A binder for this site has to cover exposed hydrophobic side chains on the target's helices while accommodating the polar and charged groups between them. The target is the replicative helicase loader/inhibitor from Macrococcus, or possibly one domain of it.

Target sequence: MDRKQVAEILKVVKELYPKFNINQTVADAWWYVLQNADYELTKAKLYEHYGTSKFEPKVSEIKMIKGVNHALLQYEEIQKEIEINRNTPIDPEKQKLIEANLKRLRGADDD

The starting design is an 83-residue minibinder: SDSAKIERLLFRLKTSYDPNDIVEATKIARKKGWSPKEQVELFAAFYNISVSSFMRLARAVATLAKSEGNEEMLEAFEFLLSQ

This is the structural model for those sequences.
């Protein structure tokens, strides 16, 4: 998230926790931690924290990163599918598609 | 020449299954006027997976490229996702 979004997060923290002090040091520290975080997920986590804990949040308790763990798992799952299928004969219809498209890629002179 | 470059790339696509080879292949195919849809169908066939599985892979690669600051990879896979 950008510095404007971090400022919005800190504004919500101040509204929920009136004794929370915001200064340049706090703003810089929260930006340092949250710059790679997702604004909407972090904001949602902040409200969840308010509903489940009576203590002011540490920035680490509300930081949420969008989709990286899911993306890594999906990448690995599909790579395993590809590896398994390496040893499987290609469907004849897929083979025809590849051959037709290779002929098109190799095709006439590129002029 | 482009022909020799294409043949080396096609060999790597059949053997390595590396997203960096997809980035290079999309550049060549775009230069030849191929649509994102045509390229996705070809790459899914090379990987011997469904178009649906390739699109899931492409979304995952784009997310990881964005998190790593890999703009070239991100642009290539967003192009493929634009179909």
């Amino acid at each position: 998230m950008d510095r404007k979004q971090v400022a919005e997060i800190l504004k919500v923290v101040k509204e929920l926790y009136p004794k929370f002090n915001i200064n340049q040091t706090v703003a810089d520290a929260w930006w340092y931690v949250l710059q790679n975080a997702d604004y909407e997920l972090t904001k949602a986590k902040l409200y969840e924290h308010y509903g489940t804990s009576k203590f002011e949040p540490k920035v680490s308790e509300i930081k949420m990163i969008k989709g990286v763990n899911h993306a890594l798992l999906q990448y690995e799952e599909i790579q395993k599918e590809i590896e398994i299928n390496r040893n499987t004969p290609i469907d004849p219809e897929k083979q025809k598609l590849i051959e037709a498209n290779l002929k098109r890629l190799r095709g006439a002179d590129d002029d | 020449s482009d022909s020799a470059k294409i043949e080396r790339l096609l060999f790597r696509l059949k053997t390595s299954y590396d997203p960096n080879d997809i980035v290079e292949a999309t550049k060549i195919a775009r230069k030849k006027g191929w649509s994102p849809k045509e390229q996705v169908e070809l790459f899914a066939a090379f990987y011997n997976i469904s178009v649906s599985s390739f699109m899931r892979l492409a979304r995952a690669v784009a997310t990881l490229a964005k998190s790593e600051g890999n703009e070239e990879m991100l642009e290539a896979f967003e192009f493929l996702l634009s179909q």

All structures and binding outcomes here are computed, not measured. Each variant is built from and compared with the best design so far, called the template.

## Variant 1

Would changing aspartate 2 to isoleucine, leucine 57 to phenylalanine, alanine 60 to leucine and valine 61 to alanine be worthwhile? No, predicted binding declines sharply.

In the template, binder Leu57, Ala60 and Val61 all lie against target Tyr75, while binder Asp2 has no steady partner. The variant cannot be placed reliably on the target. Reshaping helix 4 may spoil a close hydrophobic fit, but no single change can be blamed.

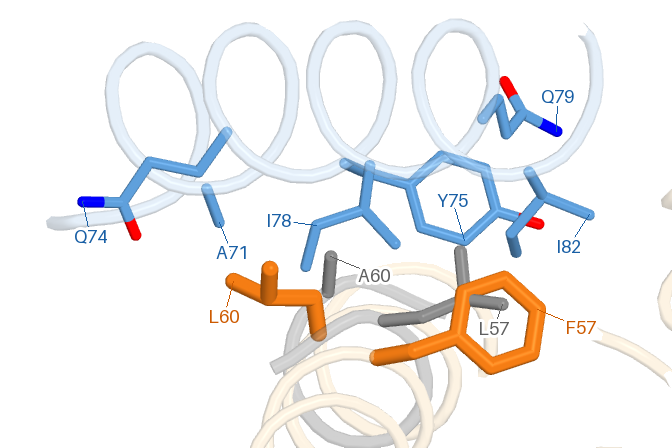
Leucine 57 to phenylalanine and alanine 60 to leucine near target Ala71, Tyr75 and Ile78, with old side chains gray, new ones orange and target residues blue. Dashes in these pictures mark polar contacts in a single prediction; a bond that most other predictions lack is treated as absent in the text.

## Variant 2

Do aspartate 2 to arginine, tryptophan 34 to leucine, glutamate 38 to tyrosine and arginine 56 to serine help, or are they a liability? Neither; together they are predicted to be neutral.

Salt bridges to target Arg104 and Glu77 disappear, but binder Leu34 still covers target Arg104 and Leu105, and binder Arg2 grazes the target's acidic tail. Those bridges seem dispensable, or their loss is offset.

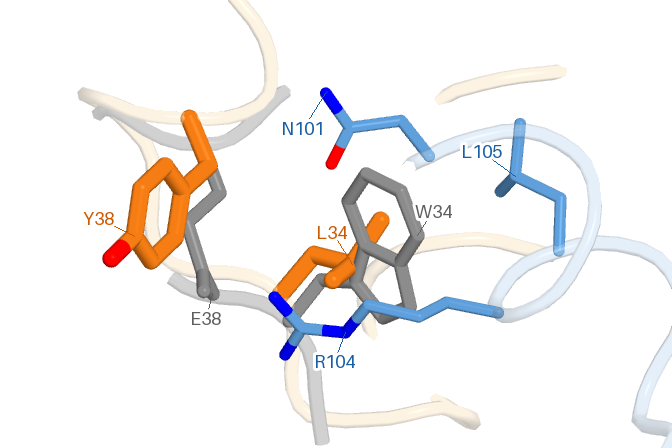
Tryptophan 34 to leucine and glutamate 38 to tyrosine beside target Asn101, Arg104 and Leu105.

## Variant 3

What's the verdict on lysine 14 to glutamine? Favorable: modelled binding is stronger, and this becomes the template.

Binder Lys14, in helix 1, has no steady contact, whereas Gln14 hydrogen-bonds through its backbone to target Arg86. Removing a positive charge plausibly lets that arginine approach.

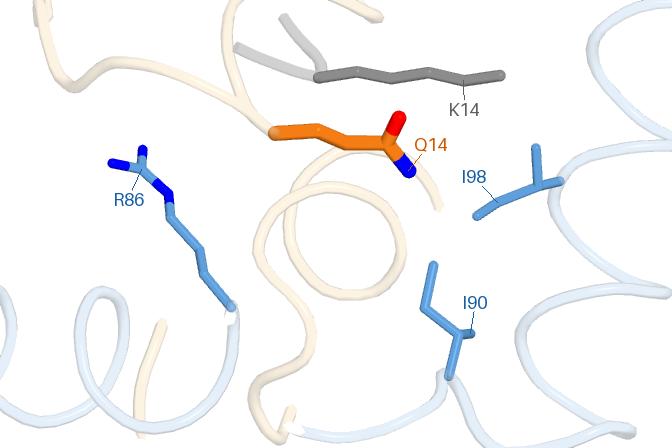
Lysine 14 to glutamine with target Arg86, Ile90 and Ile98.

## Variant 4

If tyrosine 17 to serine were adopted, would it be worth keeping? Not especially; predicted binding barely changes.

This binder loop residue still touches target Ile82 and trades packing against target Gln79 for hydrogen bonds, apparently an even exchange.

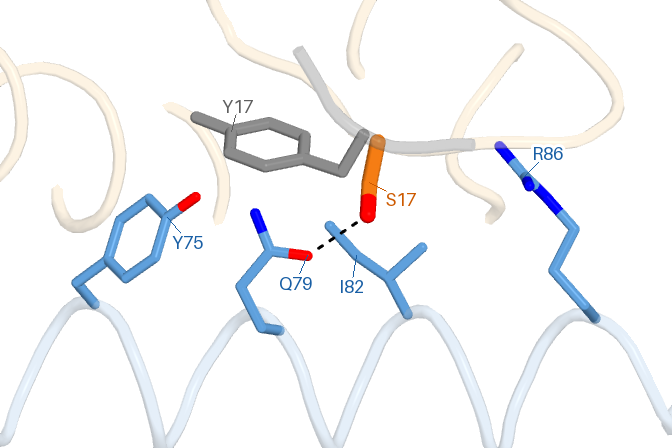
Tyrosine 17 to serine beside target Gln79 and Ile82.

## Variant 5

Does leucine 13 to lysine improve binding, or is it a liability? It's a predicted liability.

The backbone hydrogen bond from binder Leu13 to target Arg86 fades to a glancing contact. The new positive charge may repel the arginine.

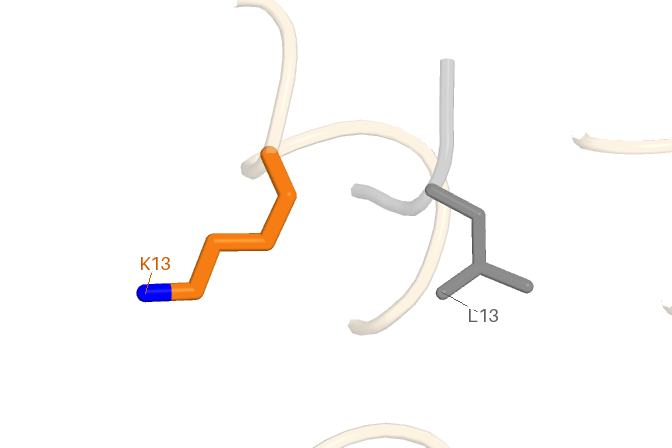
Leucine 13 to lysine, with the old binder overlaid on the new pose.

## Variant 6

How do serine 3 to glutamate and serine 16 to arginine fare? Unfavorably: computed binding is weaker.

Binder position 3 loses contact with target Asp109, and position 16 loses its backbone hydrogen bond to target Arg86. Each change brings like charges together, so either could be responsible.

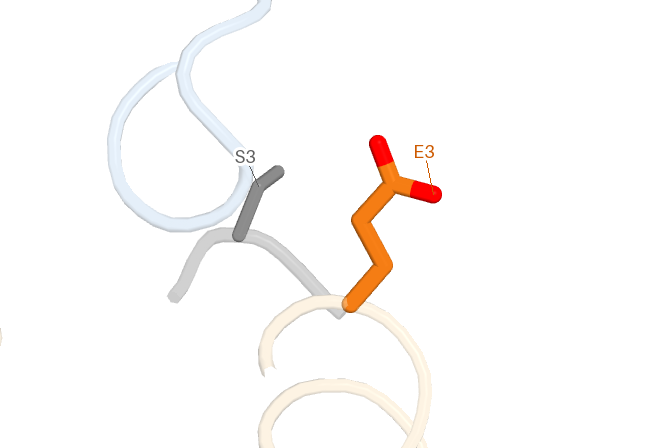
Serine 3 to glutamate, with the old binder overlaid on the new pose.

## Variant 7

Would asparagine 48 to serine and serine 67 to phenylalanine be worth keeping? No, predicted binding declines.

Binder Asn48 reaches from a loop to hydrogen-bond with target Asn85, Thr88 and Lys94. Of these, the shorter serine holds only Asn85. Binder Phe67 adds contact with target Val68, so the thinner polar network is the likelier cause, though it is not isolated here.

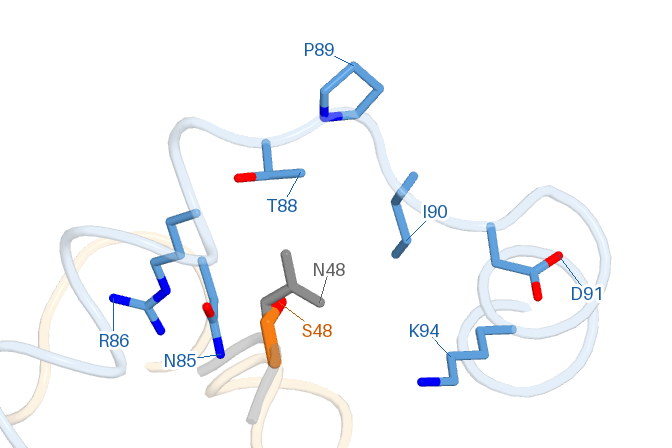
Asparagine 48 to serine among target Asn85, Thr88 and Lys94.

## Variant 8

Is tyrosine 17 to glutamine a help or a hindrance? Neither; modelled binding stays about the same.

Binder Gln17 keeps the packing against target Gln79 and Ile82 and adds hydrogen bonds to the former, while binder Arg56 loses its salt bridge to target Glu77. Position 17 again seems not to need a ring.

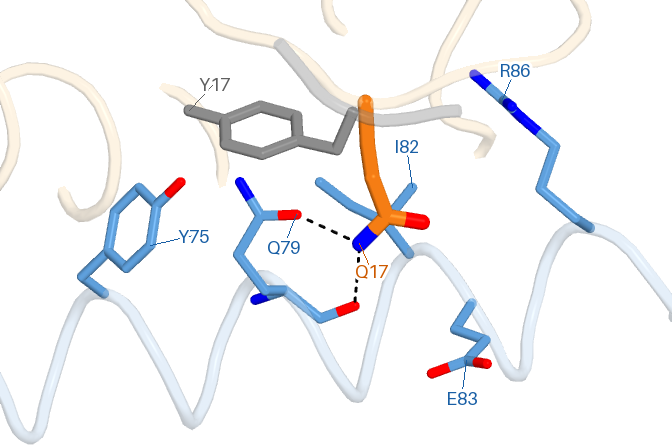
Tyrosine 17 to glutamine beside target Gln79 and Ile82.

## Variant 9

What's the verdict on tyrosine 47 to phenylalanine? Unfavorable: weaker predicted binding.

Either ring, on binder helix 3, rests against target Ile82. Elsewhere, binder Tyr17 and Ala60 lose contact with target Ile82 and Gln74, respectively. The contacts do not explain why the hydroxyl matters.

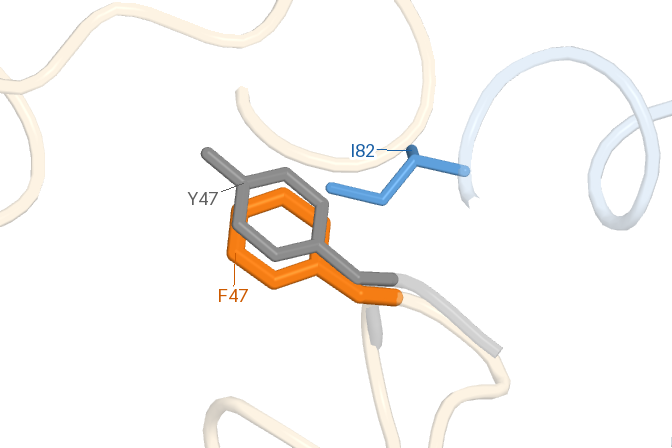
Tyrosine 47 to phenylalanine beside target Ile82.

## Variant 10

Would it pay to change glutamate 7 to tyrosine, tyrosine 17 to phenylalanine, phenylalanine 46 to tryptophan and asparagine 48 to tyrosine? No, computed binding falls steeply.

Binder position 7 loses its salt bridge to target Arg106, position 46 leaves target Leu102, and position 48 gives up hydrogen bonds to target Thr88 and Lys94. New aromatic contacts apparently cannot compensate, though each change's share is unknown.

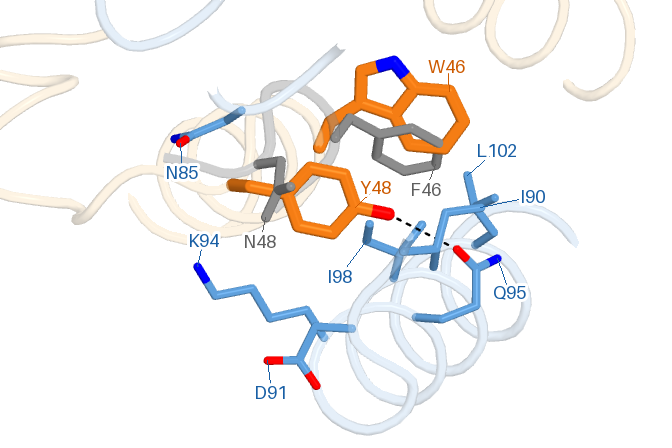
Asparagine 48 to tyrosine and phenylalanine 46 to tryptophan near target Lys94, Ile98 and Leu102.

## Variant 11

Does serine 1 to alanine help binding or hurt it? It is predicted to hurt.

The binder's first residue no longer touches target Asp111. A hydroxyl may suit that acidic tail better than a methyl, although contact between chain ends is thin evidence.

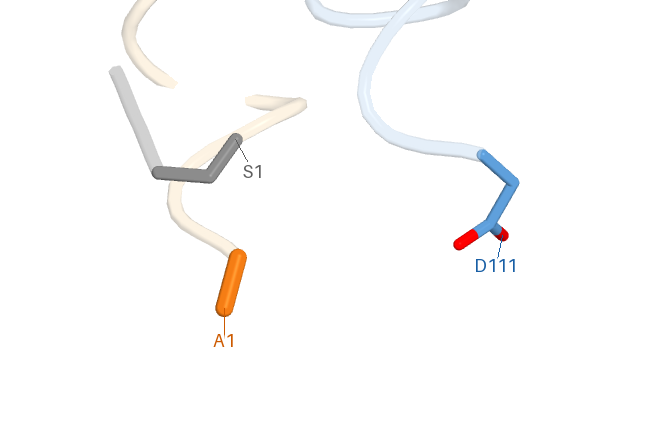
Serine 1 to alanine with target Asp111.

## Variant 12

What's the verdict on leucine 13 to phenylalanine with asparagine 48 to aspartate? Unfavorable: modelled binding weakens.

Binder Asp48 forms a salt bridge with target Lys94 but loses hydrogen bonds to target Thr88 and the Asn85 backbone, perhaps because it lacks asparagine's donor group. Binder position 13 also loses its bond to target Arg86, so either change may contribute.

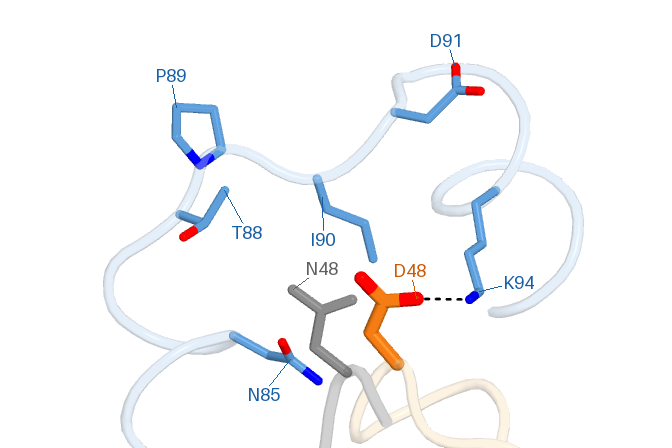
Asparagine 48 to aspartate among target Asn85, Thr88 and Lys94.

## Variant 13

Would asparagine 48 to tyrosine be worth adopting alone? No, predicted binding declines.

The ring reaches target Ile90 and Ile98 and the backbone still bonds to target Asn85, but the side-chain hydrogen bonds vanish. Hydrophobic bulk appears a poor substitute for them.

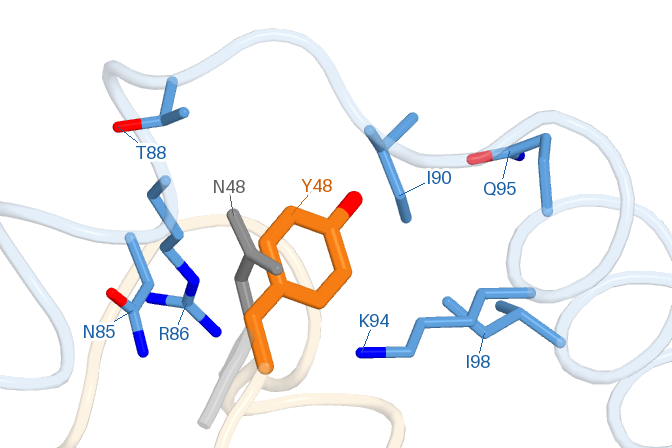
Asparagine 48 to tyrosine near target Asn85, Ile90 and Ile98.

## Variant 14

Is asparagine 48 to isoleucine an asset or a liability? It's a predicted liability.

Isoleucine is closer to asparagine in size and preserves packing against target Asn85 and Ile90, yet its side chain cannot hydrogen-bond. This suggests that the amide itself matters.

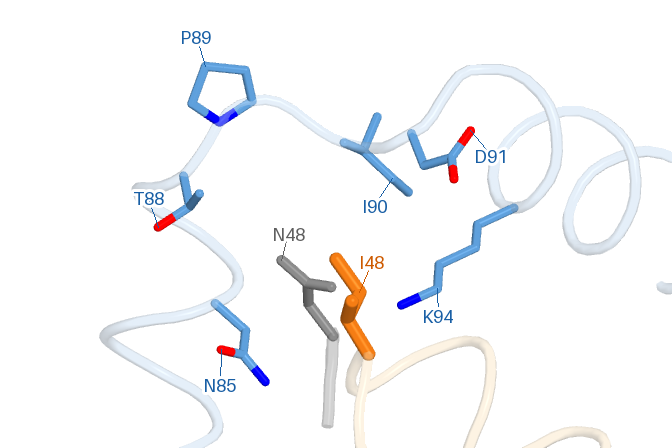
Asparagine 48 to isoleucine near target Asn85, Ile90 and Lys94.

## Variant 15

How does leucine 42 to asparagine fare? Unfavorably: computed binding is weaker.

This helix 3 residue gains a hydrogen bond to target Asn101, while contacts with target Glu77 and Ile65 lapse elsewhere. The new bond may not repay the cost of stripping water from an amide.

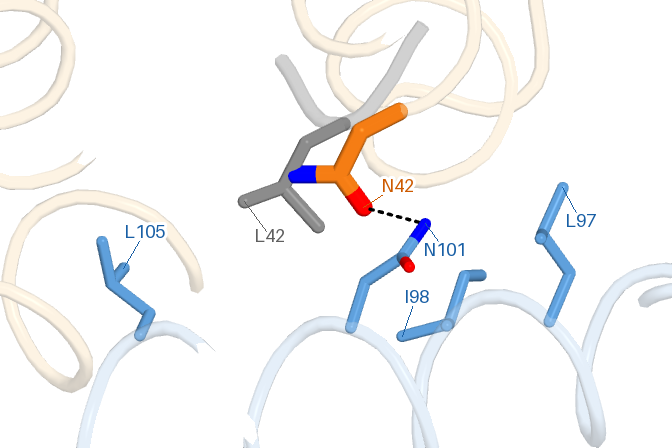
Leucine 42 to asparagine near target Ile98, Asn101 and Leu105.

## Variant 16

Would tyrosine 17 to serine with alanine 29 to leucine be worth keeping? Yes, predicted binding improves, and both enter the template.

Binder Ser17 again hydrogen-bonds to target Gln79. In helix 2, binder Leu29 brushes target Leu105, where alanine has no steady contact. Since the serine alone is neutral, the gain probably comes from the leucine or the pairing, though so light a contact hardly explains it.

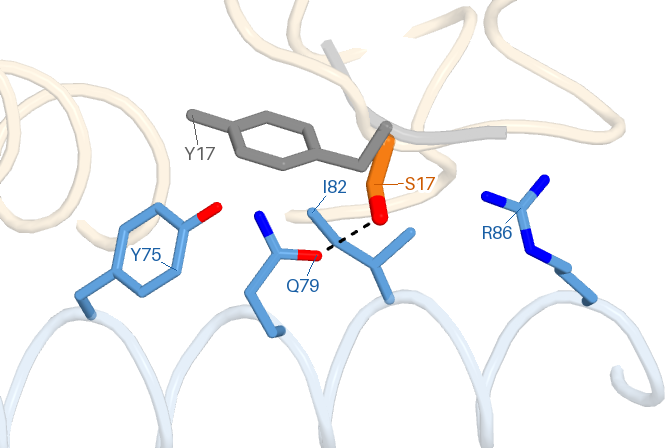
Tyrosine 17 to serine with target Tyr75, Gln79, Ile82 and Arg86.

## Variant 17

Do serine 3 to valine, isoleucine 6 to alanine, phenylalanine 11 to glutamate and lysine 66 to threonine help or hinder? They improve modelled binding, and all are carried forward.

Binder Val3 replaces a hydrogen bond to target Leu105 with packing, and binder Ala6 keeps touching that leucine. Binder position 11 leaves target Leu102, while Thr66 stays against target Ile65. Binder Lys32 gains bonds to target Ala108 and Asp110. A better fit around the target's tail may account for the joint effect.

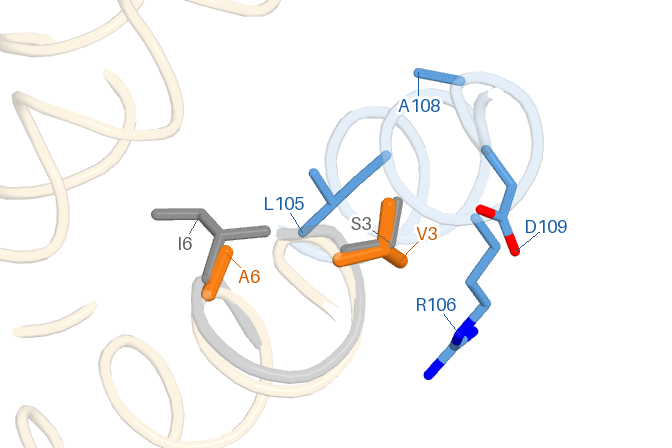
Serine 3 to valine and isoleucine 6 to alanine near target Leu105 and Asp109.

## Variant 18

What's the verdict on tryptophan 34 to glutamate, leucine 42 to aspartate, arginine 56 to threonine and leucine 64 to methionine? Strongly unfavorable: much weaker predicted binding.

Both new acids form salt bridges with target Arg104, but binder positions 3, 6 and 34 all lose target Leu105. Binder Met64 keeps leucine's partners, and binder Thr56 meets target Gln74. Trading hydrophobic cover for charge is a plausible cause, though no change is isolated.

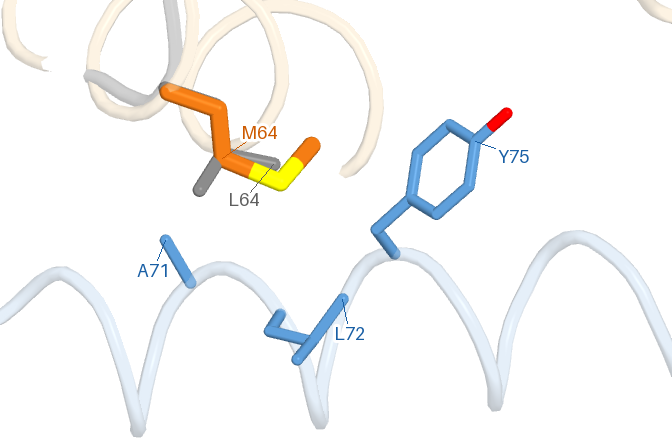
Leucine 64 to methionine near target Ala71, Leu72 and Tyr75, with the old binder overlaid on the new pose.

## What the predictions favor

Variant 17 is the best design, combining its own changes with those of variants 3 and 16, and is predicted to bind far better than the start.

Its sequence: SDVAKAERLLERLQTSSDPNDIVEATKILRKKGWSPKEQVELFAAFYNISVSSFMRLARAVATLATSEGNEEMLEAFEFLLSQ

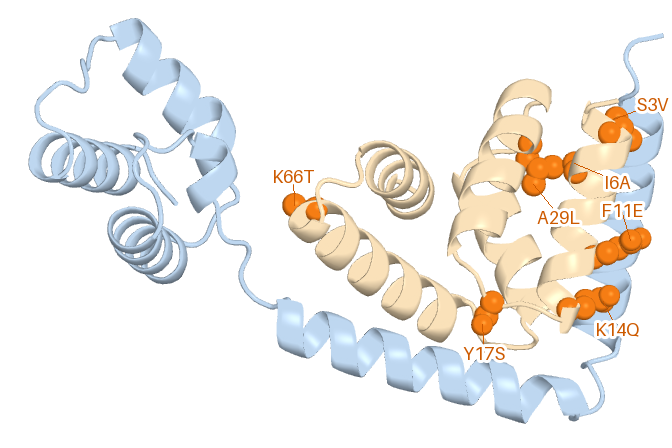
The final complex, with the target pale blue, the binder pale orange and side chains that differ from the start as orange spheres.

The predictions favor two hydrophobic patches flanking a polar center. Binder Leu57, Ala60, Val61 and Leu64 fit around target Tyr75. Binder Val3, Ala6, Trp34, Leu42 and Phe46 cover the target helix from Ile98 to Leu105, bordered by a salt bridge from binder Glu7 to target Arg106.

In the center, the binder does best with asparagine at 48, tyrosine at 47 and uncharged residues at 13, 14 and 16, whose backbones engage target Arg86. Binder position 17 accepts tyrosine, serine or glutamine. The predictions argue against positive charge near target Arg86, replacing binder Asn48 or making binder position 42 polar and, less certainly, against reshaping the face that meets target Tyr75.